The target is a bacterial DNA-binding protein of the YbaB/EbfC family. Its site spans a strand, nearby loops and one face of a helix, and the binder is an antibody Fv.

Target sequence: MFDKLKKLKQLKQIRDSVGGEKVEVLDQGVKVIINGQMQIQEIKLNSELSTEDQERILKDLINRAMSQIQMKIASKVSGMTGFGM

Starting design: VH: QVQLQESGPGLVKPSETLSLTCTVSGGSIKYQYWNWIRQPPGKGLEWIGYVYNSDNTNYNPSLKSRVSVSVDTSKNQFSLNLGSVTAADTAVYYCARAWKIIIWSDDSYSSLTAAYWGQGTLVTVSS VL: QSALTQPASVSGSPGQSITISCTGTSSDVGRYGLVSWYQQHPGKAPKLMIYDVSNRPSGVSNRFSGSKSGNTASLTISGLQAEDEADYYCSSHASKDSEVFGGGTKLTVL

Here is the predicted structure of the unmutated complex.
Amino acid sequence: MFDKLKKLKQLKQIRDSVGGEKVEVLDQGVKVIINGQMQIQEIKLNSELSTEDQERILKDLINRAMSQIQMKIASKVSGMTGFGM
Amino acid sequence: QVQLQESGPGLVKPSETLSLTCTVSGGSIKYQYWNWIRQPPGKGLEWIGYVYNSDNTNYNPSLKSRVSVSVDTSKNQFSLNLGSVTAADTAVYYCARAWKIIIWSDDSYSSLTAAYWGQGTLVTVSS
Amino acid sequence: QSALTQPASVSGSPGQSITISCTGTSSDVGRYGLVSWYQQHPGKAPKLMIYDVSNRPSGVSNRFSGSKSGNTASLTISGLQAEDEADYYCSSHASKDSEVFGGGTKLTVL
């Protein structure tokens, strides 16, 4: 009973904590923000760029932000669970 | 391809202001992190500062009291002014375009990556 | 002080692998974790080889790889070639609003 309740509280704390983590990447006026729950919170485009340039830049920014937020989450989860990462 | 070229006087007298310009070609100067980095002869690299969108500046704390970086969008140029120079300011000066990433957490931080560099220009401070 | 410590020199023979270290503190490399590596041949501008610890820009050989453990980032060059002889610099976030370079490492290919 007590061990399950402690683990549930610990999991809730992890979820709340990773939801507060964000990565912001910016290039040529194009911006992407992704949070620790892997949700894109913001995309900003630059209308001075061609559609093709915006698509290319946006793809690169999303991939970079996903990689970095995953690394940040993995480090945080490992430190909180005690079961190794 | 974006190209960067430094220009300015190669010799500056002590106590005067070192002024350099970086001309950007093959791309727009808007919405980029424009940096100055220097290297004394035979020594390592030192970040001086950047400007983003003409009004967002950030400088190396050791130089902050003497340095400013500005943008002239009509000429597609950005510039370095370093005041009150001494022989210690003798260096090759590079302009560079950088990428920026920001991590938002309890202790937010950012990082710059200088992806494109000019060829560099030597500035000697001598009487 | 937010100085990054690199060995002054390293050497290796053609075909070997070598590693160059970049040691910071728990308040920079160990905390923020974003390290870049630059190669500089004599008389030339630096060239970006690695960013975000382990990412290679387009056009950089897969012989170059980056990693980080604790307060130390590492650049590994496999299959060492004569053209790899150069100075190598790491960089990292030094404080909220500043960047710092390591002192540089001269790589000699014997």

Numbering runs sequentially along each chain, not by an antibody scheme. Binder residues are marked heavy or light, and unmarked residues are the target's.

At the start, heavy CDR3 pairs its backbone with the strand at K22 and E24, while heavy Y31 rests on the loops around Q28. Salt bridges join heavy K30 to E48, heavy R97 to D27 and light D52 to R64. All structures and outcomes here are computed rather than measured, so real binding may differ.

Trial 1 changes W to Y at heavy position 104 and T to I at heavy 113. Probably, this leaves predicted binding about as tight. Tyrosine keeps tryptophan's hydrogen bonds to K22 and E24 and also lies against E24, suggesting that a smaller aromatic ring suffices. Heavy 113 loses only a glancing contact with R64. Neither edit is kept.

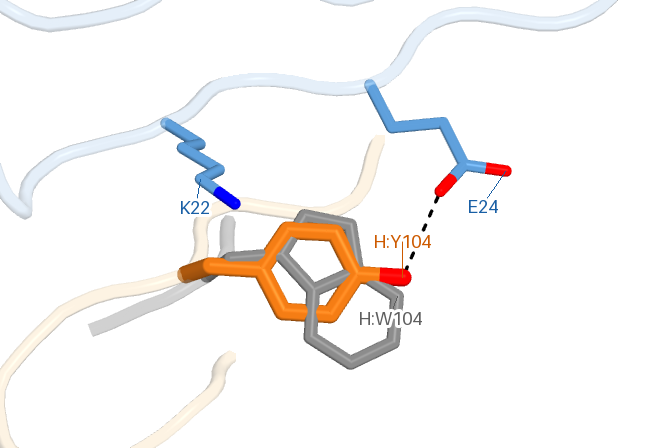
W to Y at heavy 104 beside K22 and E24, with the old side chain gray, the new one orange and target residues blue. Only one of the repeated predictions is pictured each time, with dashes for its possible hydrogen bonds; the text goes by what most predictions agree on, which may be fewer bonds.

In trial 2, with I to N at heavy position 101 and S to T at heavy 105, the predicted hold on the target loosens. Heavy I101 sits between the strand's V23 and V25 and the helix's R64 and Q68, whereas heavy S105 only grazes the target. The variant cannot be placed reliably, perhaps because polar asparagine suits that greasy patch poorly. Both edits are dropped.

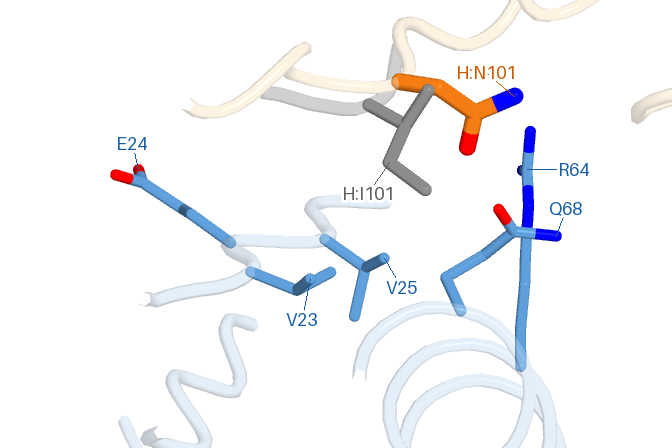
I to N at heavy 101, overlaid on the earlier pose, with V23, V25, R64 and Q68.

Trial 3 applies I to A at heavy position 102 and D to I at light 52, yielding what is modelled as a looser binder. No clear binding arrangement emerges. Alanine offers less surface to E24, and isoleucine cannot replace aspartate's salt bridge to R64, so either discarded edit could be responsible.

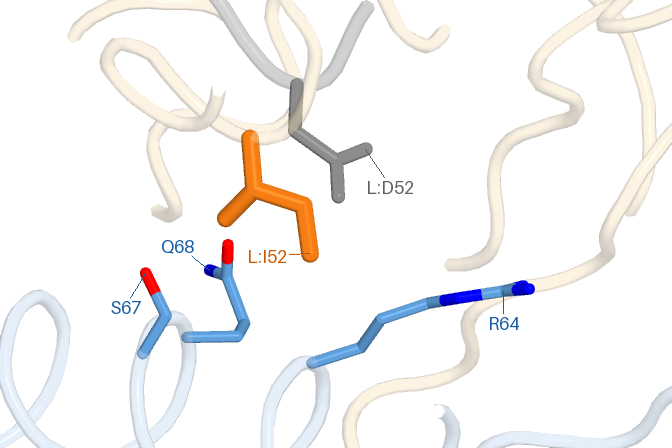
D to I at light 52, with R64, S67 and Q68.

Trial 4 combines Y to F at heavy position 31, K to Q at heavy 100, I to V at heavy 101 and D to T at light 52. The variant's predicted binding underperforms the best design so far, and it is set aside. Its position on the target is uncertain. Plausible costs are the lost charge opposite R64 and valine's smaller bulk between strand and helix.

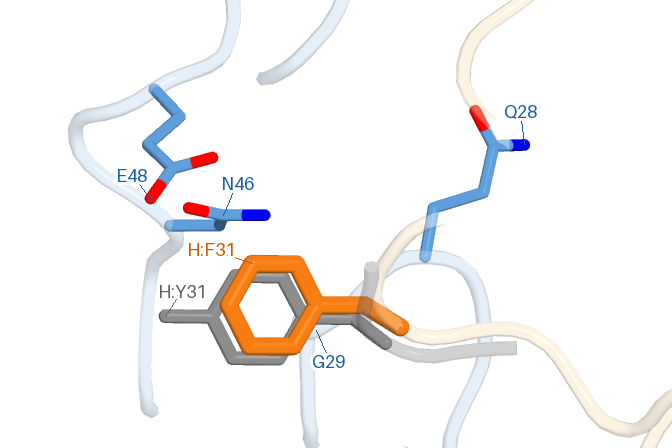
Y to F at heavy 31, with Q28, G29, N46 and E48.

Trial 5 pairs Y to F at heavy position 31 with K to R at heavy 100: expected affinity stays roughly as is. Phenylalanine still covers Q28 and G29 but loses the N46 contact and the backbone bond to Q28. Heavy 100, previously just brushing the strand, gains a backbone hydrogen bond with L26. These changes may offset each other, and neither is retained.

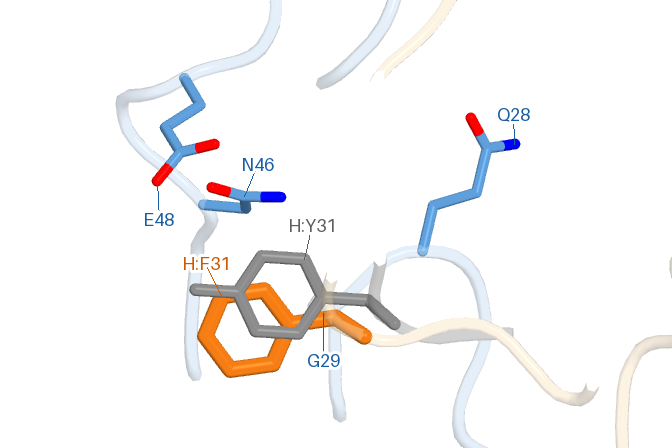
Y to F at heavy 31, beside Q28, G29, N46 and E48.

Trial 6 changes I to Q at heavy position 102 and L to N at light 34. The binder probably holds about as tightly in the prediction, and the starting design stands. Glutamine preserves both the packing and the backbone bond with E24, a bond that needs no particular side chain. Light 34 loses its faint touch on Q68, while light D52 gains a hydrogen bond there and heavy W104 reaches I33.

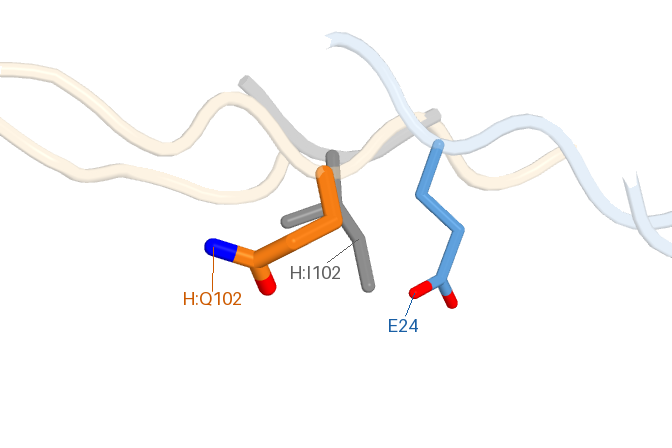
I to Q at heavy 102, with E24.

In trial 7, with Y to G at heavy positions 33 and 52, L to Y at light 34 and D to N at light 52, the computed hold loosens. The glycines strip aromatic rings from beside L26, and asparagine removes the charge facing R64. Without a dependable structure the cause stays open, and the edits are dropped.

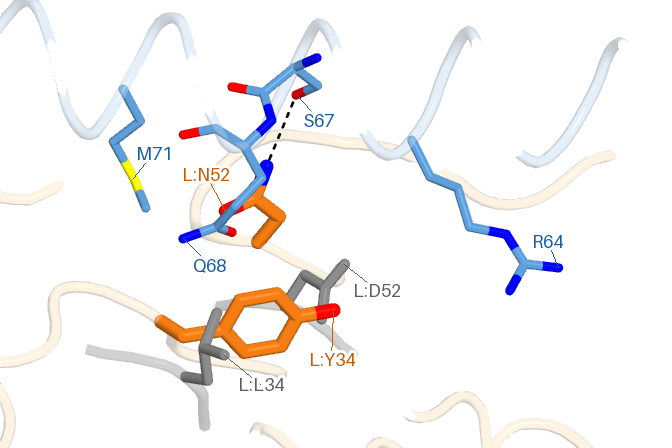
D to N at light 52 and L to Y at light 34, with R64, S67, Q68 and M71.

Trial 8 applies Y to M at heavy position 52 and I to P at heavy 101, giving a looser predicted binder that is not kept. Methionine replaces the ring lying on L26. Proline removes isoleucine's branched side chain and may distort the backbone beside the strand pairing, though the variant's placement is too uncertain to confirm this.

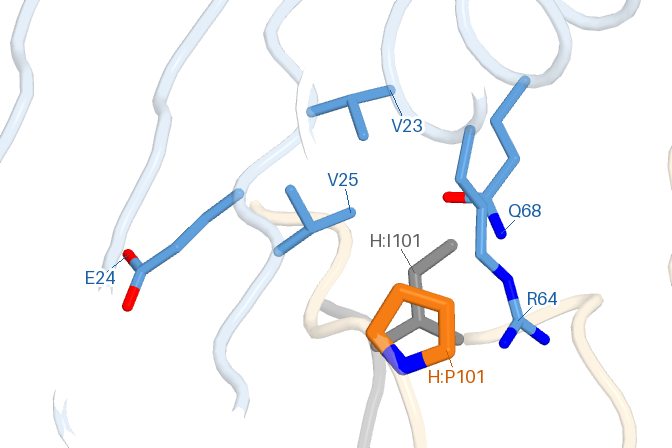
I to P at heavy 101, with V23, V25, R64 and Q68.

Trial 9 carries Y to M at heavy position 31 and Y to F at heavy 52. Its modelled binding parallels the best design so far, which stays. Phenylalanine still meets L26, so that hydroxyl seems dispensable. Methionine gives up Q28 and N46 and shifts its backbone bond to G29, while heavy Q32 picks up a bond to the Q28 backbone.

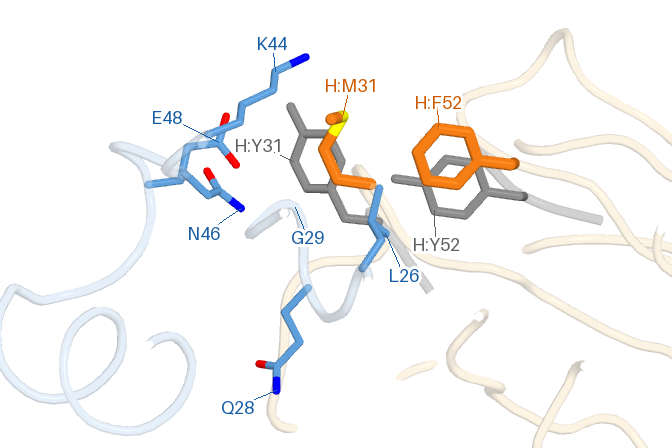
Y to M at heavy 31 and Y to F at heavy 52, with L26, Q28, G29 and N46.

Trial 10 makes Q to D at heavy position 32 and W to T at heavy 99: predicted affinity improves greatly. Aspartate keeps the contact with Q28 and adds a hydrogen bond to its backbone, despite the like charge of nearby D27. Threonine settles against D27, where tryptophan had merely skimmed R64. Elsewhere, heavy Y31 gains hydrogen bonds to N46 and E48, and heavy T113 to R64. The smaller side chains may let the binder seat more closely, though their contributions cannot be separated. Both are carried forward.

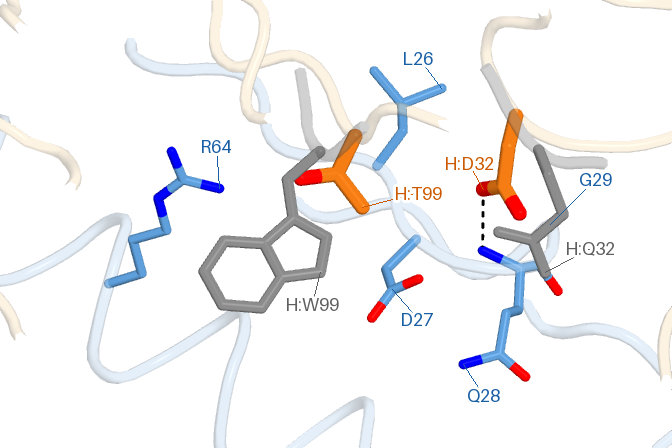
Q to D at heavy 32 and W to T at heavy 99, with D27, Q28 and R64.

Trial 11 changes R to N at heavy position 97 and K to W at heavy 100. This probably leaves the modelled binding far weaker, and both are rejected. Asparagine cannot form the salt bridge to D27, and tryptophan may disturb the backbone bond that heavy K100 now makes with L26. Losing positive charge could also worsen repulsion between heavy D32 and D27, but no trustworthy structure shows this.

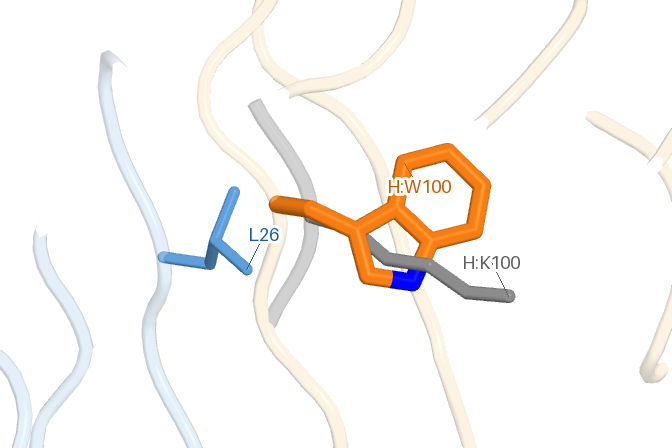
K to W at heavy 100, with L26.

In trial 12, with R to L at heavy position 97, T to Y at heavy 113, L to M at light 34 and D to Y at light 52, the expected hold loosens sharply. The variant finds no settled placement and is discarded. It lacks the salt-bridge partners of D27 and R64, as well as the threonine bonded to R64, which together could explain the loss.

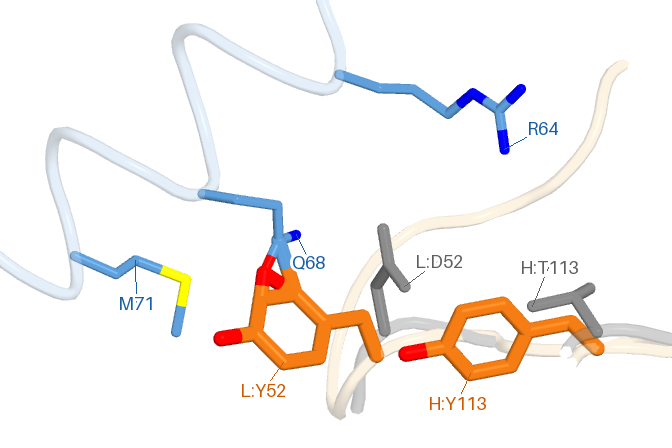
D to Y at light 52 and T to Y at heavy 113, with R64, Q68 and M71.

Trial 13 applies W to Y at heavy position 104 and G to N at light 33, yielding a tighter predicted binder. Tyrosine again preserves the bonds to K22 and E24 and adds packing on E24. Light 33, previously without lasting contact, makes a backbone hydrogen bond to Q68 and leans on M71. Heavy R97 also reaches Q28, and heavy S105 reaches E21. Given trial 1, the new helix contact is the likelier cause, though no variant isolates it. Both edits are kept.

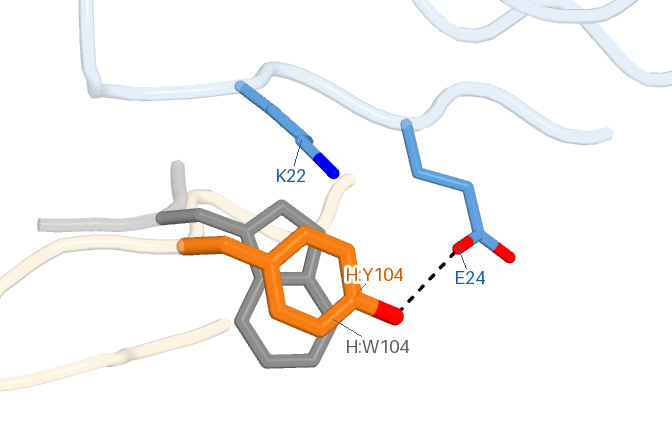
W to Y at heavy 104, with K22 and E24.

Trial 14 combines S to T at heavy position 108, A to D at light 94, K to G at light 96 and E to I at light 99. Its computed binding outperforms the best design so far, and all are carried forward. None of these positions steadily touches the target before or after, so contacts do not explain the gain.

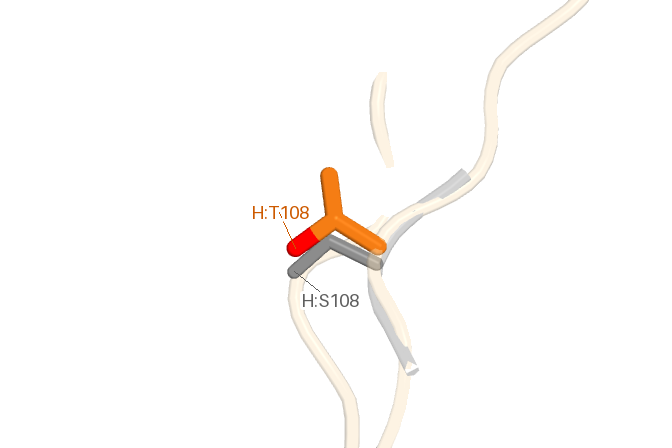
S to T at heavy 108, with no target residue near enough to draw.

Trial 15 makes N to S at heavy position 56 and V to I at light 29: predicted affinity is essentially unchanged. Both are mild substitutions at positions with no persistent target contact in either form, and neither is adopted.

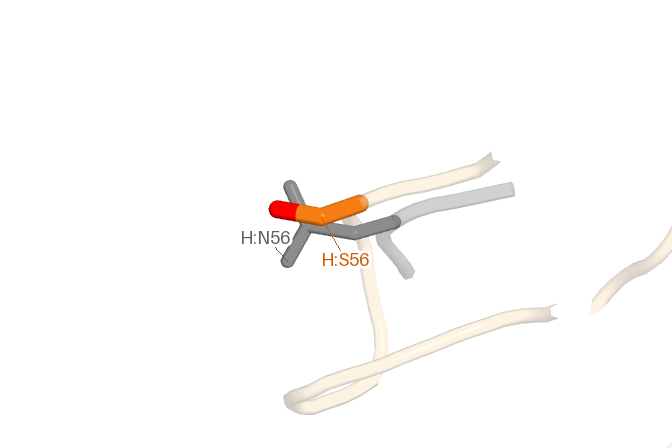
N to S at heavy 56, with no target residue near enough to draw.

Trial 16 changes Y to I at heavy position 31, Y to N at heavy 104, N to I at light 33 and D to P at light 52. Probably, this leaves predicted binding much weaker. The edits remove the tyrosine bonded to N46 and E48, the ring over K22 and E24, the asparagine against M71 and the charge paired with R64. The variant has no reliable bound structure to apportion blame, and it is dropped.

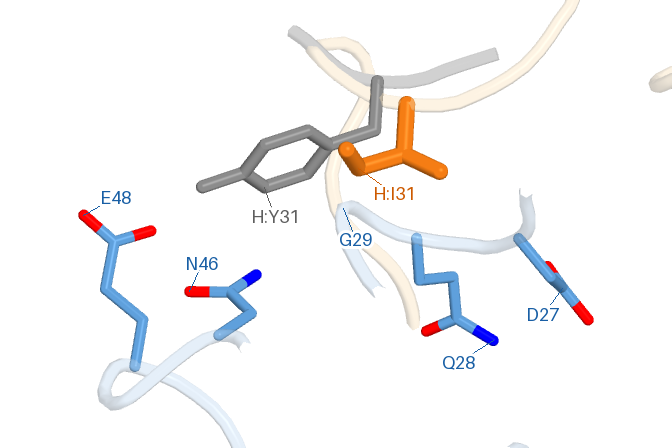
Y to I at heavy 31, overlaid on the earlier pose, with Q28, G29, N46 and E48.

The best design overall comes from trial 14, includes the edits of trials 10 and 13, and is predicted to bind far better than the start.

Final design: VH: QVQLQESGPGLVKPSETLSLTCTVSGGSIKYDYWNWIRQPPGKGLEWIGYVYNSDNTNYNPSLKSRVSVSVDTSKNQFSLNLGSVTAADTAVYYCARATKIIIYSDDTYSSLTAAYWGQGTLVTVSS VL: QSALTQPASVSGSPGQSITISCTGTSSDVGRYNLVSWYQQHPGKAPKLMIYDVSNRPSGVSNRFSGSKSGNTASLTISGLQAEDEADYYCSSHDSGDSIVFGGGTKLTVL

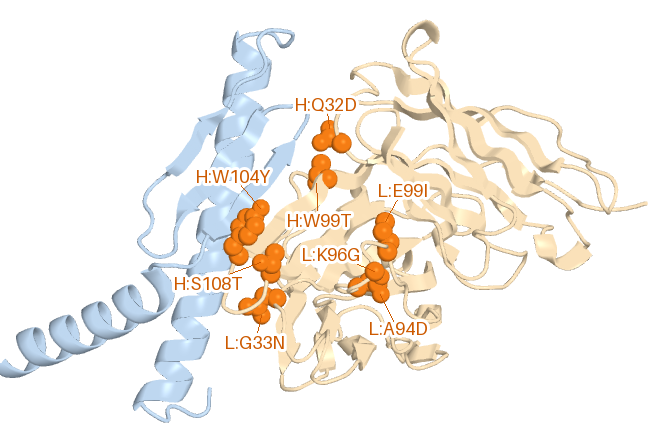
The final complex, with the target pale blue, the binder pale orange and side chains that differ from the start as orange spheres.

Against this target, the predictions favor a heavy CDR3 that pairs with the strand at K22 and E24, with isoleucine at heavy 101 between strand and helix and an aromatic hydrogen-bond donor at heavy 104. Around it they favor complementary charges: heavy K30 for E48, heavy R97 for D27 and light D52 for R64. Compact polar residues at heavy 32 and 99, taken together, suit the region of D27 and Q28. Heavy Y31 bonds to N46 and E48, while heavy T113 and light N33 engage the helix.

The predictions argue against removing the charge at heavy 97 or light 52, or putting a polar, shorter or proline residue at heavy 101. Every such variant fares worse, although each also carries other edits.